The starting design was a 65-residue minibinder that laid two helices against the DNA-(apurinic or apyrimidinic site) lyase of Erysipelothrix. No binder was made or assayed; all structures and binding outcomes were predicted.

Target sequence: MVVTKHPEQFFESKRLGYEPWDEKLTSEYLKKKYSTIGRPIKLVLLDQAIFVGVGNIYADEILHDIRVHPLTPAKMISTIKLSRLILSARRILENAIQAGGTTIRSYTSGLNVHGRFQIQLAAYGQGGKPCPRCGTTMDRIVIGGRSSVFCPKCQKVKR

Starting sequence: QHDFSFFIRRMRRLLIRIFIRLMDYAFDNGGNPEQAPRANRLMRLLSRLLLFLQRIEERFEREQQ

Folding the sequences together gives this model.
């Protein structure tokens, strides 16, 4: 049993997920937490047990951005890619929260054409369309009952 | 055991999980488009609360320095 006067240390030992911008969420922390996890990284991101803020839409966007295949075992992701994952998650979550809090007001200001409420997505919902980075037709598969879109050229499974 | 900043961060983690579920529901290909206005209203309320809690925590941490 942990005997400590610091509640933050206790909650950390109980695997409560951090926010993407928490200073304790580092690529080294993720590498340690993921080191024993053979499950696909997309499923690990979606359960949010290690850090919070990535849903089905942004998992596809983040993985496309950092060039990681969604079936890649979490333990196989490099520390450099994990650092990029954290930065991408921070940017995307901040934008989503700001957009959610201003969506109706932006629309009523007249700057909000119909397509402006639709975040420009590189991967989510774009199966069968050219990858915006390389032009390769993007694939769609089902992982954990959820649609997953990725570029097979940019996002290869690493061994 | 629980200080104010730790409580606020825990609250934000829970609200972020709810916000992400609402967003996936509103934008998932299987989601109901007519539910998007209600989901957007709820996400707007949650985003306001999340931003408020963030400002409170930032102010509290500045005063602790």
């Amino acid at each position: 049993m942990v005997v400590t006067k610091h509640p933050e240390q206790f909650f950390e030992s109980k695997r409560l997920g951090y926010e993407p911008w928490d200073e304790k969420l580092t690529s080294e922390y993720l590498k340690k937490k993921y080191s024993t996890i053979g499950r696909p990284i997309k499923l690990v991101l979606l359960d949010q047990a290690i850090f919070v803020g990535v849903g089905n839409i942004y998992a596809d966007e983040i993985l496309h951005d950092i060039r990681v295949h969604p079936l890649t075992p979490a333990k196989m992701i490099s520390t450099i890619k994990l650092s990029r994952l954290i930065l991408s998650a921070r940017r995307i979550l901040e934008n989503a929260i700001q957009a959610g809090g201003t969506t109706i007001r932006s629309y009523t200001s007249g700057l909000n054409v119909h397509g402006r409420f639709q975040i420009q997505l590189a991967a989510y919902g774009q199966g069968g369309k050219p990858c915006p980075r390389c032009g390769t037709t993007m694939d769609r598969i089902v992982i954990g009952g959820r649609s997953s879109v990725f570029c097979p050229k940019c996002q290869k499974v690493k061994r | 055991q629980h200080d104010f900043s730790f409580f606020i961060r825990r609250m934000r983690r829970l609200l972020i999980r709810i916000f992400i579920r609402l967003m996936d529901y509103a934008f998932d290909n299987g989601g109901n488009p007519e539910q998007a206005p209600r989901a957007n209203r709820l996400m707007r309320l949650l985003s306001r609360l999340l931003l408020f809690l963030q400002r409170i925590e930032e102010r509290f941490e500045r005063e602790q320095q």

Binder helix 1 ran from the target's acidic Glu19 and Glu23, past Trp21 and Val52, to Ile57 and Tyr58. Helix 2 gathered Ser47, Leu50 and Leu51 around target Ile97. All mutations were in the binder, each set applied to the best design so far, termed the parent sequence.

## Variant 1

In p.Ser47Gly/p.Arg48Lys/p.Leu51Tyr, Ser47 and Leu51 had touched target Ile97, Leu51 also reaching Gln98; Arg48 had no steady partner. These mutations produced far looser predicted binding than the parent sequence. No reliable pose emerged. Glycine may have destabilized the helix, or tyrosine crowded the contact.

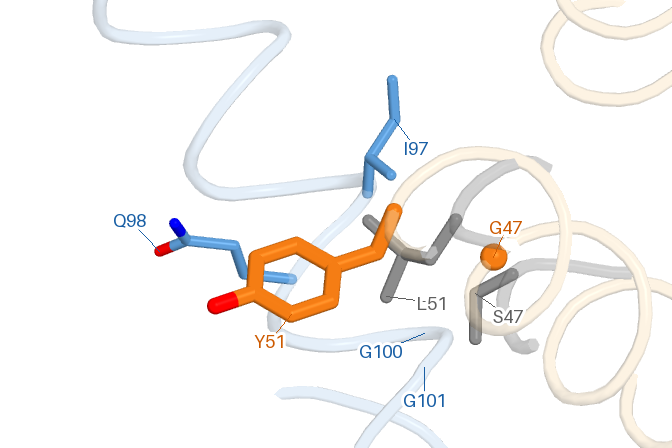
Mutations p.Ser47Gly/p.Leu51Tyr near target Ile97 and Gln98, with old side chains gray, new ones orange and target residues blue. These views use one predicted model apiece and draw its polar contacts as dashes; the text goes by what most predictions agree on, which may be fewer bonds.

## Variant 2

Before p.Asp24Tyr/p.Arg44Phe/p.Leu50Asn, Asp24 and Arg44 had hydrogen-bonded to the target backbone at Asn56 and Gly100, respectively, and Leu50 had touched Ile97. Carrying these mutations, the design was predicted to be a weaker binder. In a shifted pose, Tyr24 met target Gln48 and Gly55, Phe44 met Val113, and Asn50 only grazed Ile97. Losing the aspartate's hydrogen bond or the leucine's nonpolar contact plausibly contributed.

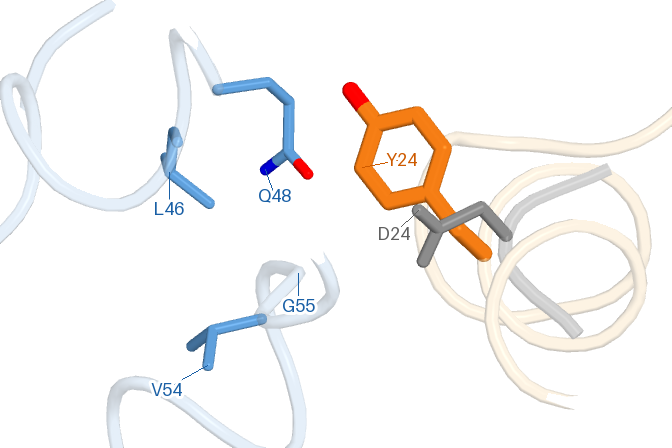
Mutation p.Asp24Tyr near target Gln48 and Gly55, with the old binder superimposed on the new pose.

## Variant 3

The p.Arg10Ala/p.Ile20Trp/p.Phe27Leu mutations replaced residues resting on target Phe11, Gly53 and Ile57, respectively. The modelled interaction lost strength. Trp20 reached target Val54, Tyr58 and Leu93, but the binder moved and its Arg12 lost a salt bridge to target Glu19. The bulky indole may have displaced helix 1.

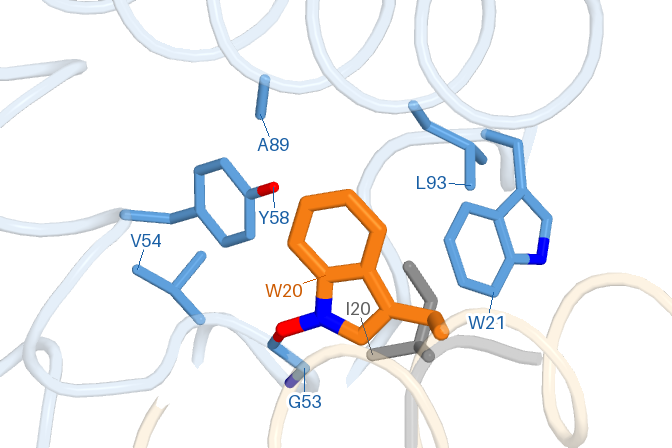
Mutation p.Ile20Trp near target Gly53 and Tyr58, with the old binder superimposed on the new pose.

## Variant 4

In p.Asp3Lys/p.Arg9Glu/p.Arg48Tyr, only Arg9 had held a steady contact, a salt bridge with target Glu23. Adding these mutations was expected to weaken binding. Glu9 lay near target Asp22, suggesting that repulsion had replaced attraction; the other two positions stayed unengaged.

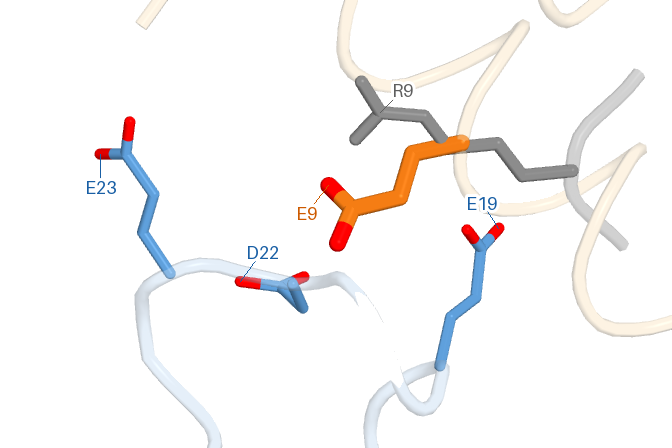
Mutation p.Arg9Glu near target Glu19, Asp22 and Glu23.

## Variant 5

Before p.Phe6Tyr/p.Ile16Phe/p.Leu50Tyr, Ile16 had nestled among target Glu19, Trp21, Val52 and Leu93, Leu50 had touched Ile97, and Phe6 had been unengaged. The mutations produced looser computed binding. Placement became uncertain, perhaps because aromatic rings fitted poorly where aliphatic side chains had sat.

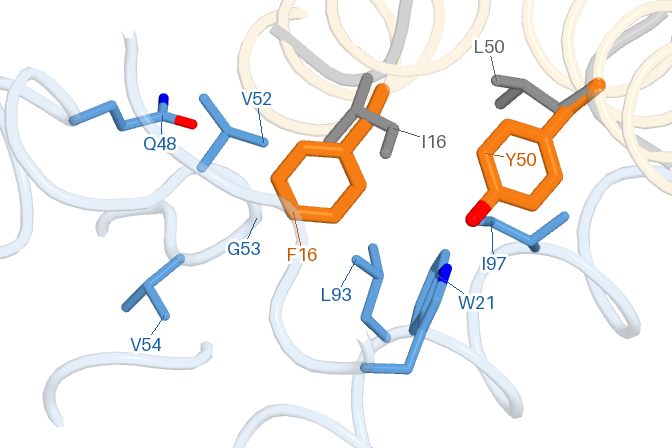
Mutations p.Ile16Phe/p.Leu50Tyr, superimposed on the earlier pose, near target Trp21, Val52 and Ile97.

## Variant 6

The p.Ile16Leu/p.Ile20Ser/p.Glu61Lys mutations altered Ile16 beside target Trp21, Ile20 on target Gly53, and the unengaged Glu61. Carrying them, the design was predicted to be a stronger binder and became the parent sequence. Leu16 kept target Glu19, Trp21 and Val52, while Ser20 stayed on Gly53 and hydrogen-bonded to target Gln48. A small polar side chain may suit this loop, although serine's effect was not isolated.

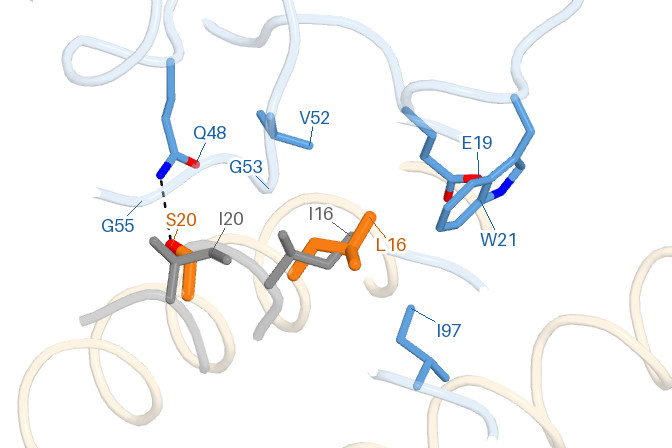
Mutations p.Ile16Leu/p.Ile20Ser near target Trp21, Gln48 and Gly53.

## Variant 7

Before p.Ser20Gln/p.Asp24Asn/p.Arg44Lys, Ser20 had bonded to target Gln48, and Asp24 to target Arg146 and the Asn56 and Ile57 backbone; Arg44 had touched target Gly100 and Thr102. The predicted interaction lost much of its strength. No dependable pose remained. Neutral asparagine cannot form the salt bridge, and glutamine may have been too long.

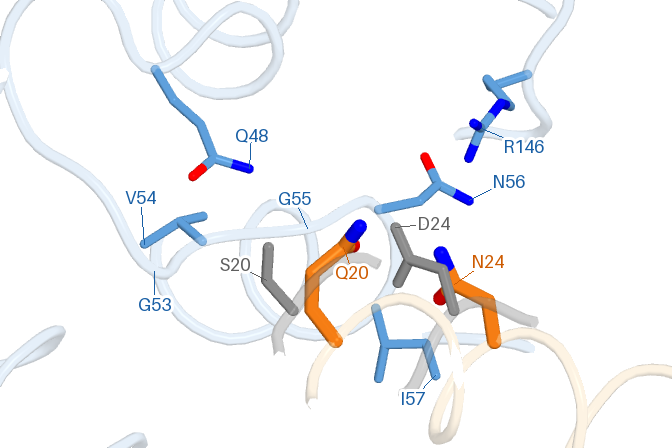
Mutations p.Ser20Gln/p.Asp24Asn near target Gln48, Asn56 and Arg146.

## Variant 8

In p.Leu16Trp/p.Met23Tyr/p.Ser47Ala, Leu16 had lain against target Trp21, Met23 against Tyr58 and Ile104, and Ser47 against Ile97. Adding these mutations was expected to weaken binding greatly. Trp16 and Tyr23 hydrogen-bonded to target Glu19 and Tyr58, respectively, but binder Leu50 and Leu51 lost contacts with target Ile97 and Gln98. The larger rings may have loosened the seating of helix 2.

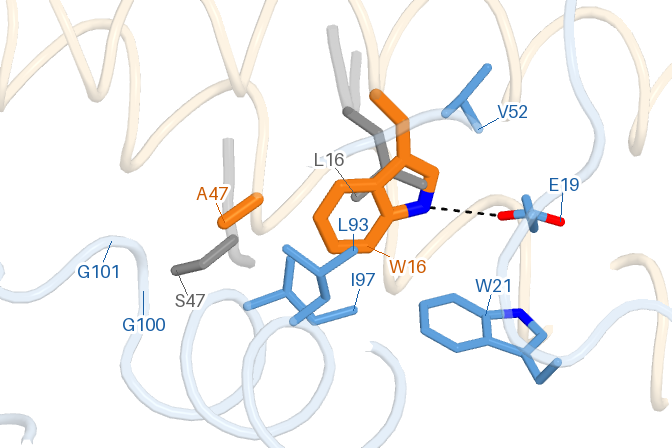
Mutations p.Leu16Trp/p.Ser47Ala near target Glu19, Trp21 and Ile97.

## Variant 9

Before p.Arg13Phe/p.Phe19Val/p.Asp24Asn, Arg13 had bonded to the backbone of target Leu16 and Gly17, Phe19 had covered target Ala96 and Ile97, and Asp24 had paired with target Arg146. The mutations produced far looser predicted binding. The binder could not be placed reliably, possibly because phenylalanine lacks arginine's hydrogen-bond donors, valine covers less surface and asparagine carries no charge.

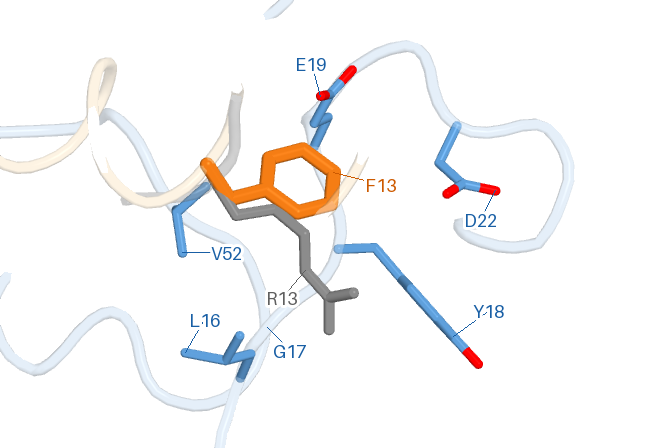
Mutation p.Arg13Phe, superimposed on the earlier pose, near target Leu16 and Gly17.

## Variant 10

In p.Leu42Gly/p.Arg44Ser/p.Ser47Ala, Leu42 had been unengaged, Arg44 had touched target Gly100 and Thr102, and Ser47 target Ile97. Carrying these mutations, the design was predicted to bind about as well as the parent sequence, which was retained. The pose shifted, Ser44 bonded to target Arg116, and Ala47 touched target Ile97 and Gly100. New packing against target Phe117 may have offset lost contacts.

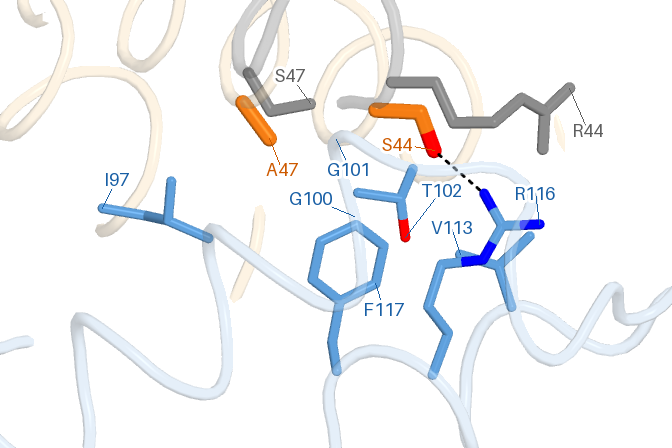
Mutations p.Arg44Ser/p.Ser47Ala near target Ile97, Gly100 and Arg116.

## Variant 11

The p.Ser20Gln/p.Met23Tyr/p.Phe27Trp mutations enlarged residues contacting target Gln48, Tyr58 and Ile57, respectively. The modelled interaction weakened sharply. Yet all three kept those partners and added others, while Arg13 lost its bond to the backbone of target Leu16. Crowding was possible, but the contacts did not explain so large a loss.

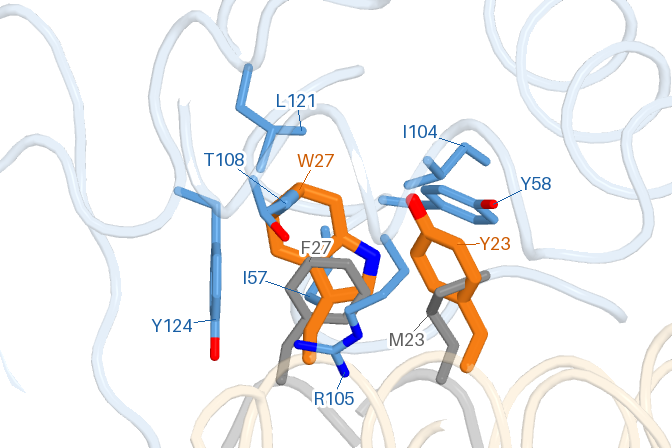
Mutations p.Met23Tyr/p.Phe27Trp near target Ile57, Tyr58 and Ile104.

## Variant 12

Before p.Leu16Ile/p.Phe27Val/p.Leu51Ser, Leu16 had adjoined target Trp21, Phe27 target Ile57 and Ile104, and Leu51 target Ile97 and Gln98. Adding these mutations was expected to make binding much weaker. Ile16 kept leucine's partners and Val27 touched target Ile57 and Tyr124, but Ser51 disengaged. Reduced hydrophobic surface at positions 27 and 51 was a plausible cause.

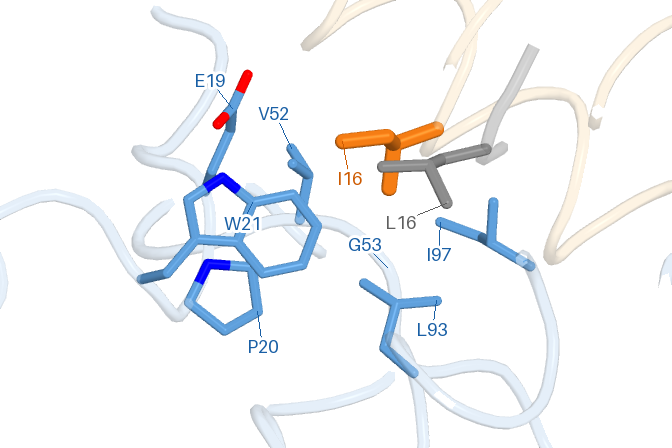
Mutation p.Leu16Ile near target Glu19, Trp21 and Val52.

## Variant 13

In p.Arg10Ala/p.Asn40Phe/p.Met43Ile, Arg10 had lacked a steady partner in the parent sequence, and Asn40 and Met43 had only brushed target Gly101. The mutations produced tighter predicted binding and were carried forward. In a shifted pose, Ala10 met target Phe11, Phe40 met target Phe117, and Ile43 grazed target Gly100; Arg48 gained a bond to the backbone of target Gly101. The aromatic pairing may have helped, though no mutation was assessed alone.

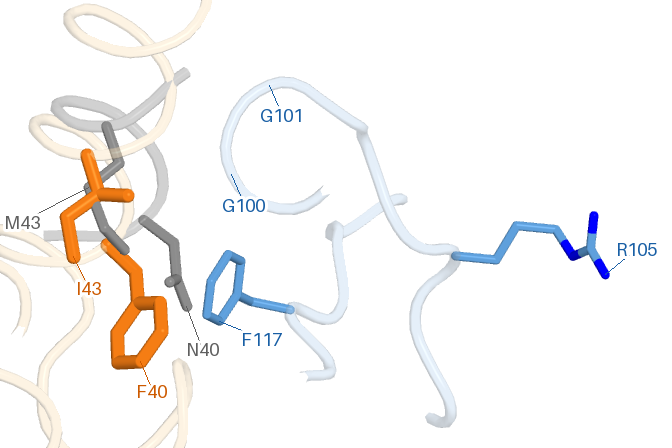
Mutations p.Asn40Phe/p.Met43Ile near target Gly100, Gly101 and Phe117.

## Variant 14

Before p.Ser20Leu/p.Met23Glu/p.Gln54Lys, Ser20 had bonded to target Gln48, Met23 had rested on target Tyr58, and Gln54 had skimmed target Glu94. Carrying these mutations, the design was predicted to be a far weaker binder. Lys54 paired with Glu94 and Glu23 bonded to Tyr58, but the pose moved and the Gln48 bond vanished. Bulk at position 20 and a partly buried charge at 23 may have outweighed the gains.

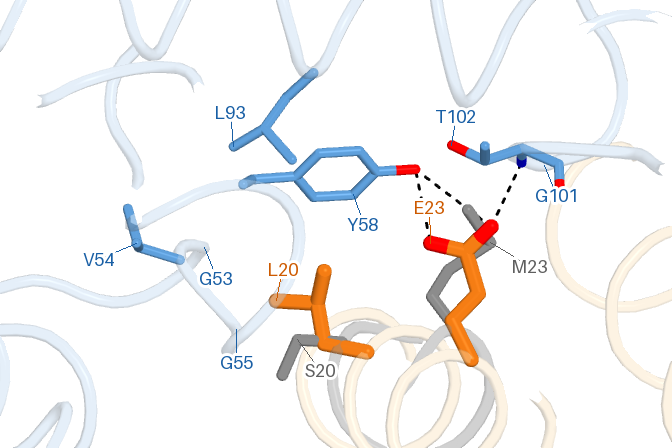
Mutations p.Ser20Leu/p.Met23Glu near target Gly53, Tyr58 and Thr102.

## Variant 15

In p.Arg9Val/p.Asp24Gly/p.Phe27Arg, Arg9 had paired with target Asp22 and Glu23, and Asp24 with target Arg146; Phe27 had sat among target Ile57, Phe117, Leu121 and Tyr124. The computed interaction lost a great deal of strength. No convincing pose was found, plausibly because salt bridges were removed and a charge was directed at a hydrophobic patch.

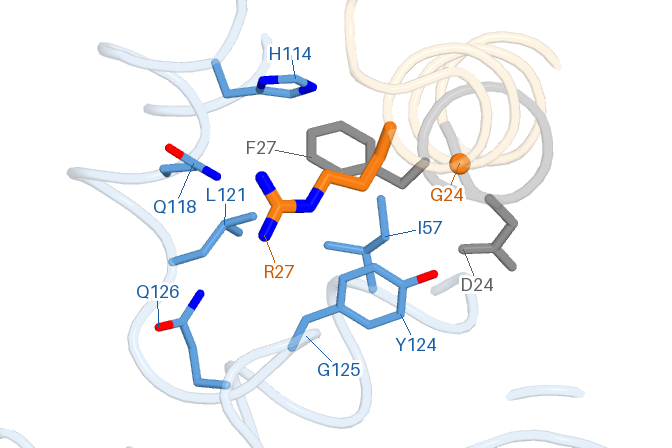
Mutations p.Asp24Gly/p.Phe27Arg near target Ile57, Leu121 and Tyr124.

## Variant 16

Before p.Leu14Ala/p.Met23Val/p.Arg44Ser, Leu14 had touched target Phe11 and Leu16, Met23 target Tyr58, and Arg44 target Gly101. Adding these mutations was expected to leave binding about the same, and the parent sequence was kept. Ala14 made little contact, but Val23 still met Tyr58 and Ser44 bonded to the backbone of target Gly100, suggesting that these sites tolerated smaller residues.

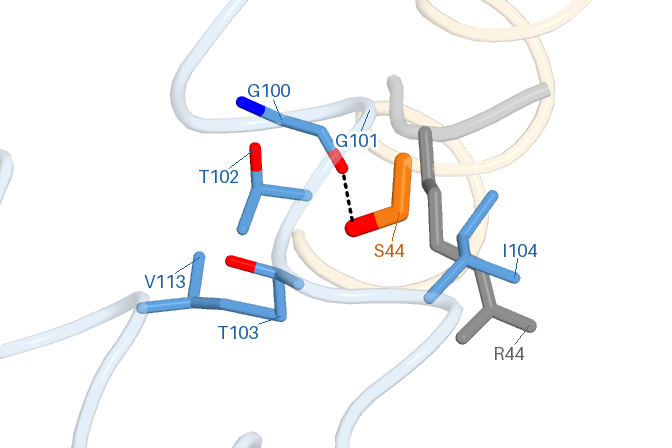
Mutation p.Arg44Ser near target Gly100 and Ile104.

## Variant 17

In p.Arg12Tyr/p.Phe19Asn/p.Phe27Tyr, Arg12 had paired with target Glu19, Phe19 had covered target Ala96 and Ile97, and Phe27 had occupied the patch around target Ile57. The mutations produced looser predicted binding. Tyr12 traded the salt bridge for packing against target Glu19 and Trp21, Asn19 disengaged, and Tyr27 lost target Phe117. Arg13 exchanged its backbone bonds for salt bridges, which apparently did not compensate.

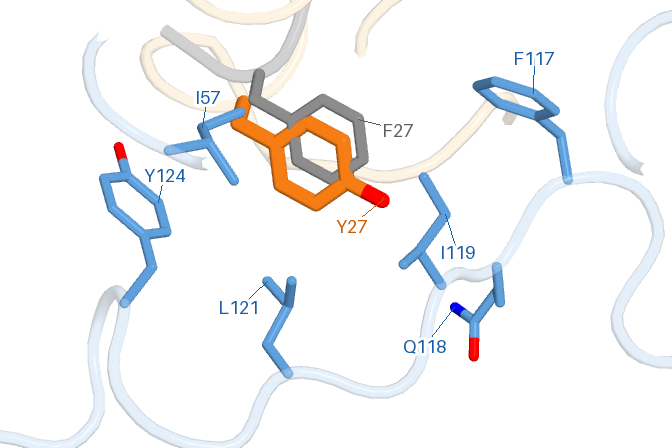
Mutation p.Phe27Tyr near target Ile57, Phe117 and Tyr124.

## Final design and predicted preferences

Variant 13 was the best design, carrying p.Arg10Ala/p.Ile16Leu/p.Ile20Ser/p.Asn40Phe/p.Met43Ile/p.Glu61Lys. Its interface was modelled with confidence, and its predicted binding was far stronger than that of the starting design.

Final sequence: QHDFSFFIRAMRRLLLRIFSRLMDYAFDNGGNPEQAPRAFRLIRLLSRLLLFLQRIEERFKREQQ

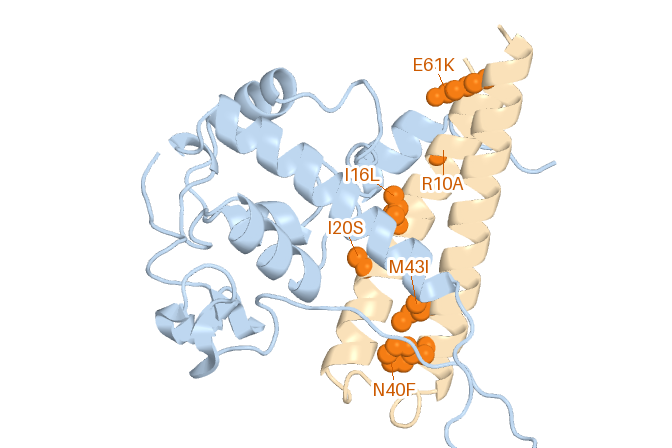
The final complex, with the target pale blue, the binder pale orange and side chains differing from the start as orange spheres.

Because mutations came in groups, preferences at single positions remained inferences. On helix 1, the predictions favored arginines at 9 and 12 facing target Glu19, Asp22 and Glu23, Arg13 bonding to the target backbone, and Asp24 engaging target Asn56, Ile57 and Arg146. They also favored aliphatic Leu16 against target Trp21 and Val52, small polar Ser20 beside target Gln48, methionine or valine at 23 on target Tyr58, and Phe27 against target Ile57, Leu121 and Tyr124.

Hydrophobic Phe19, Leu50 and Leu51 were preferred around target Ile97, as was Phe40 on target Phe117, whereas binder positions 14, 44 and 47 accepted smaller residues. The predictions argued against aromatics at 16 or 23, bulk at 20, acids at 9 or 23, polar residues at 19, 50 or 51, and every replacement tried for Asp24 or Phe27. Extra contacts from larger side chains often accompanied weaker predicted binding, so fit appeared to matter more than reach.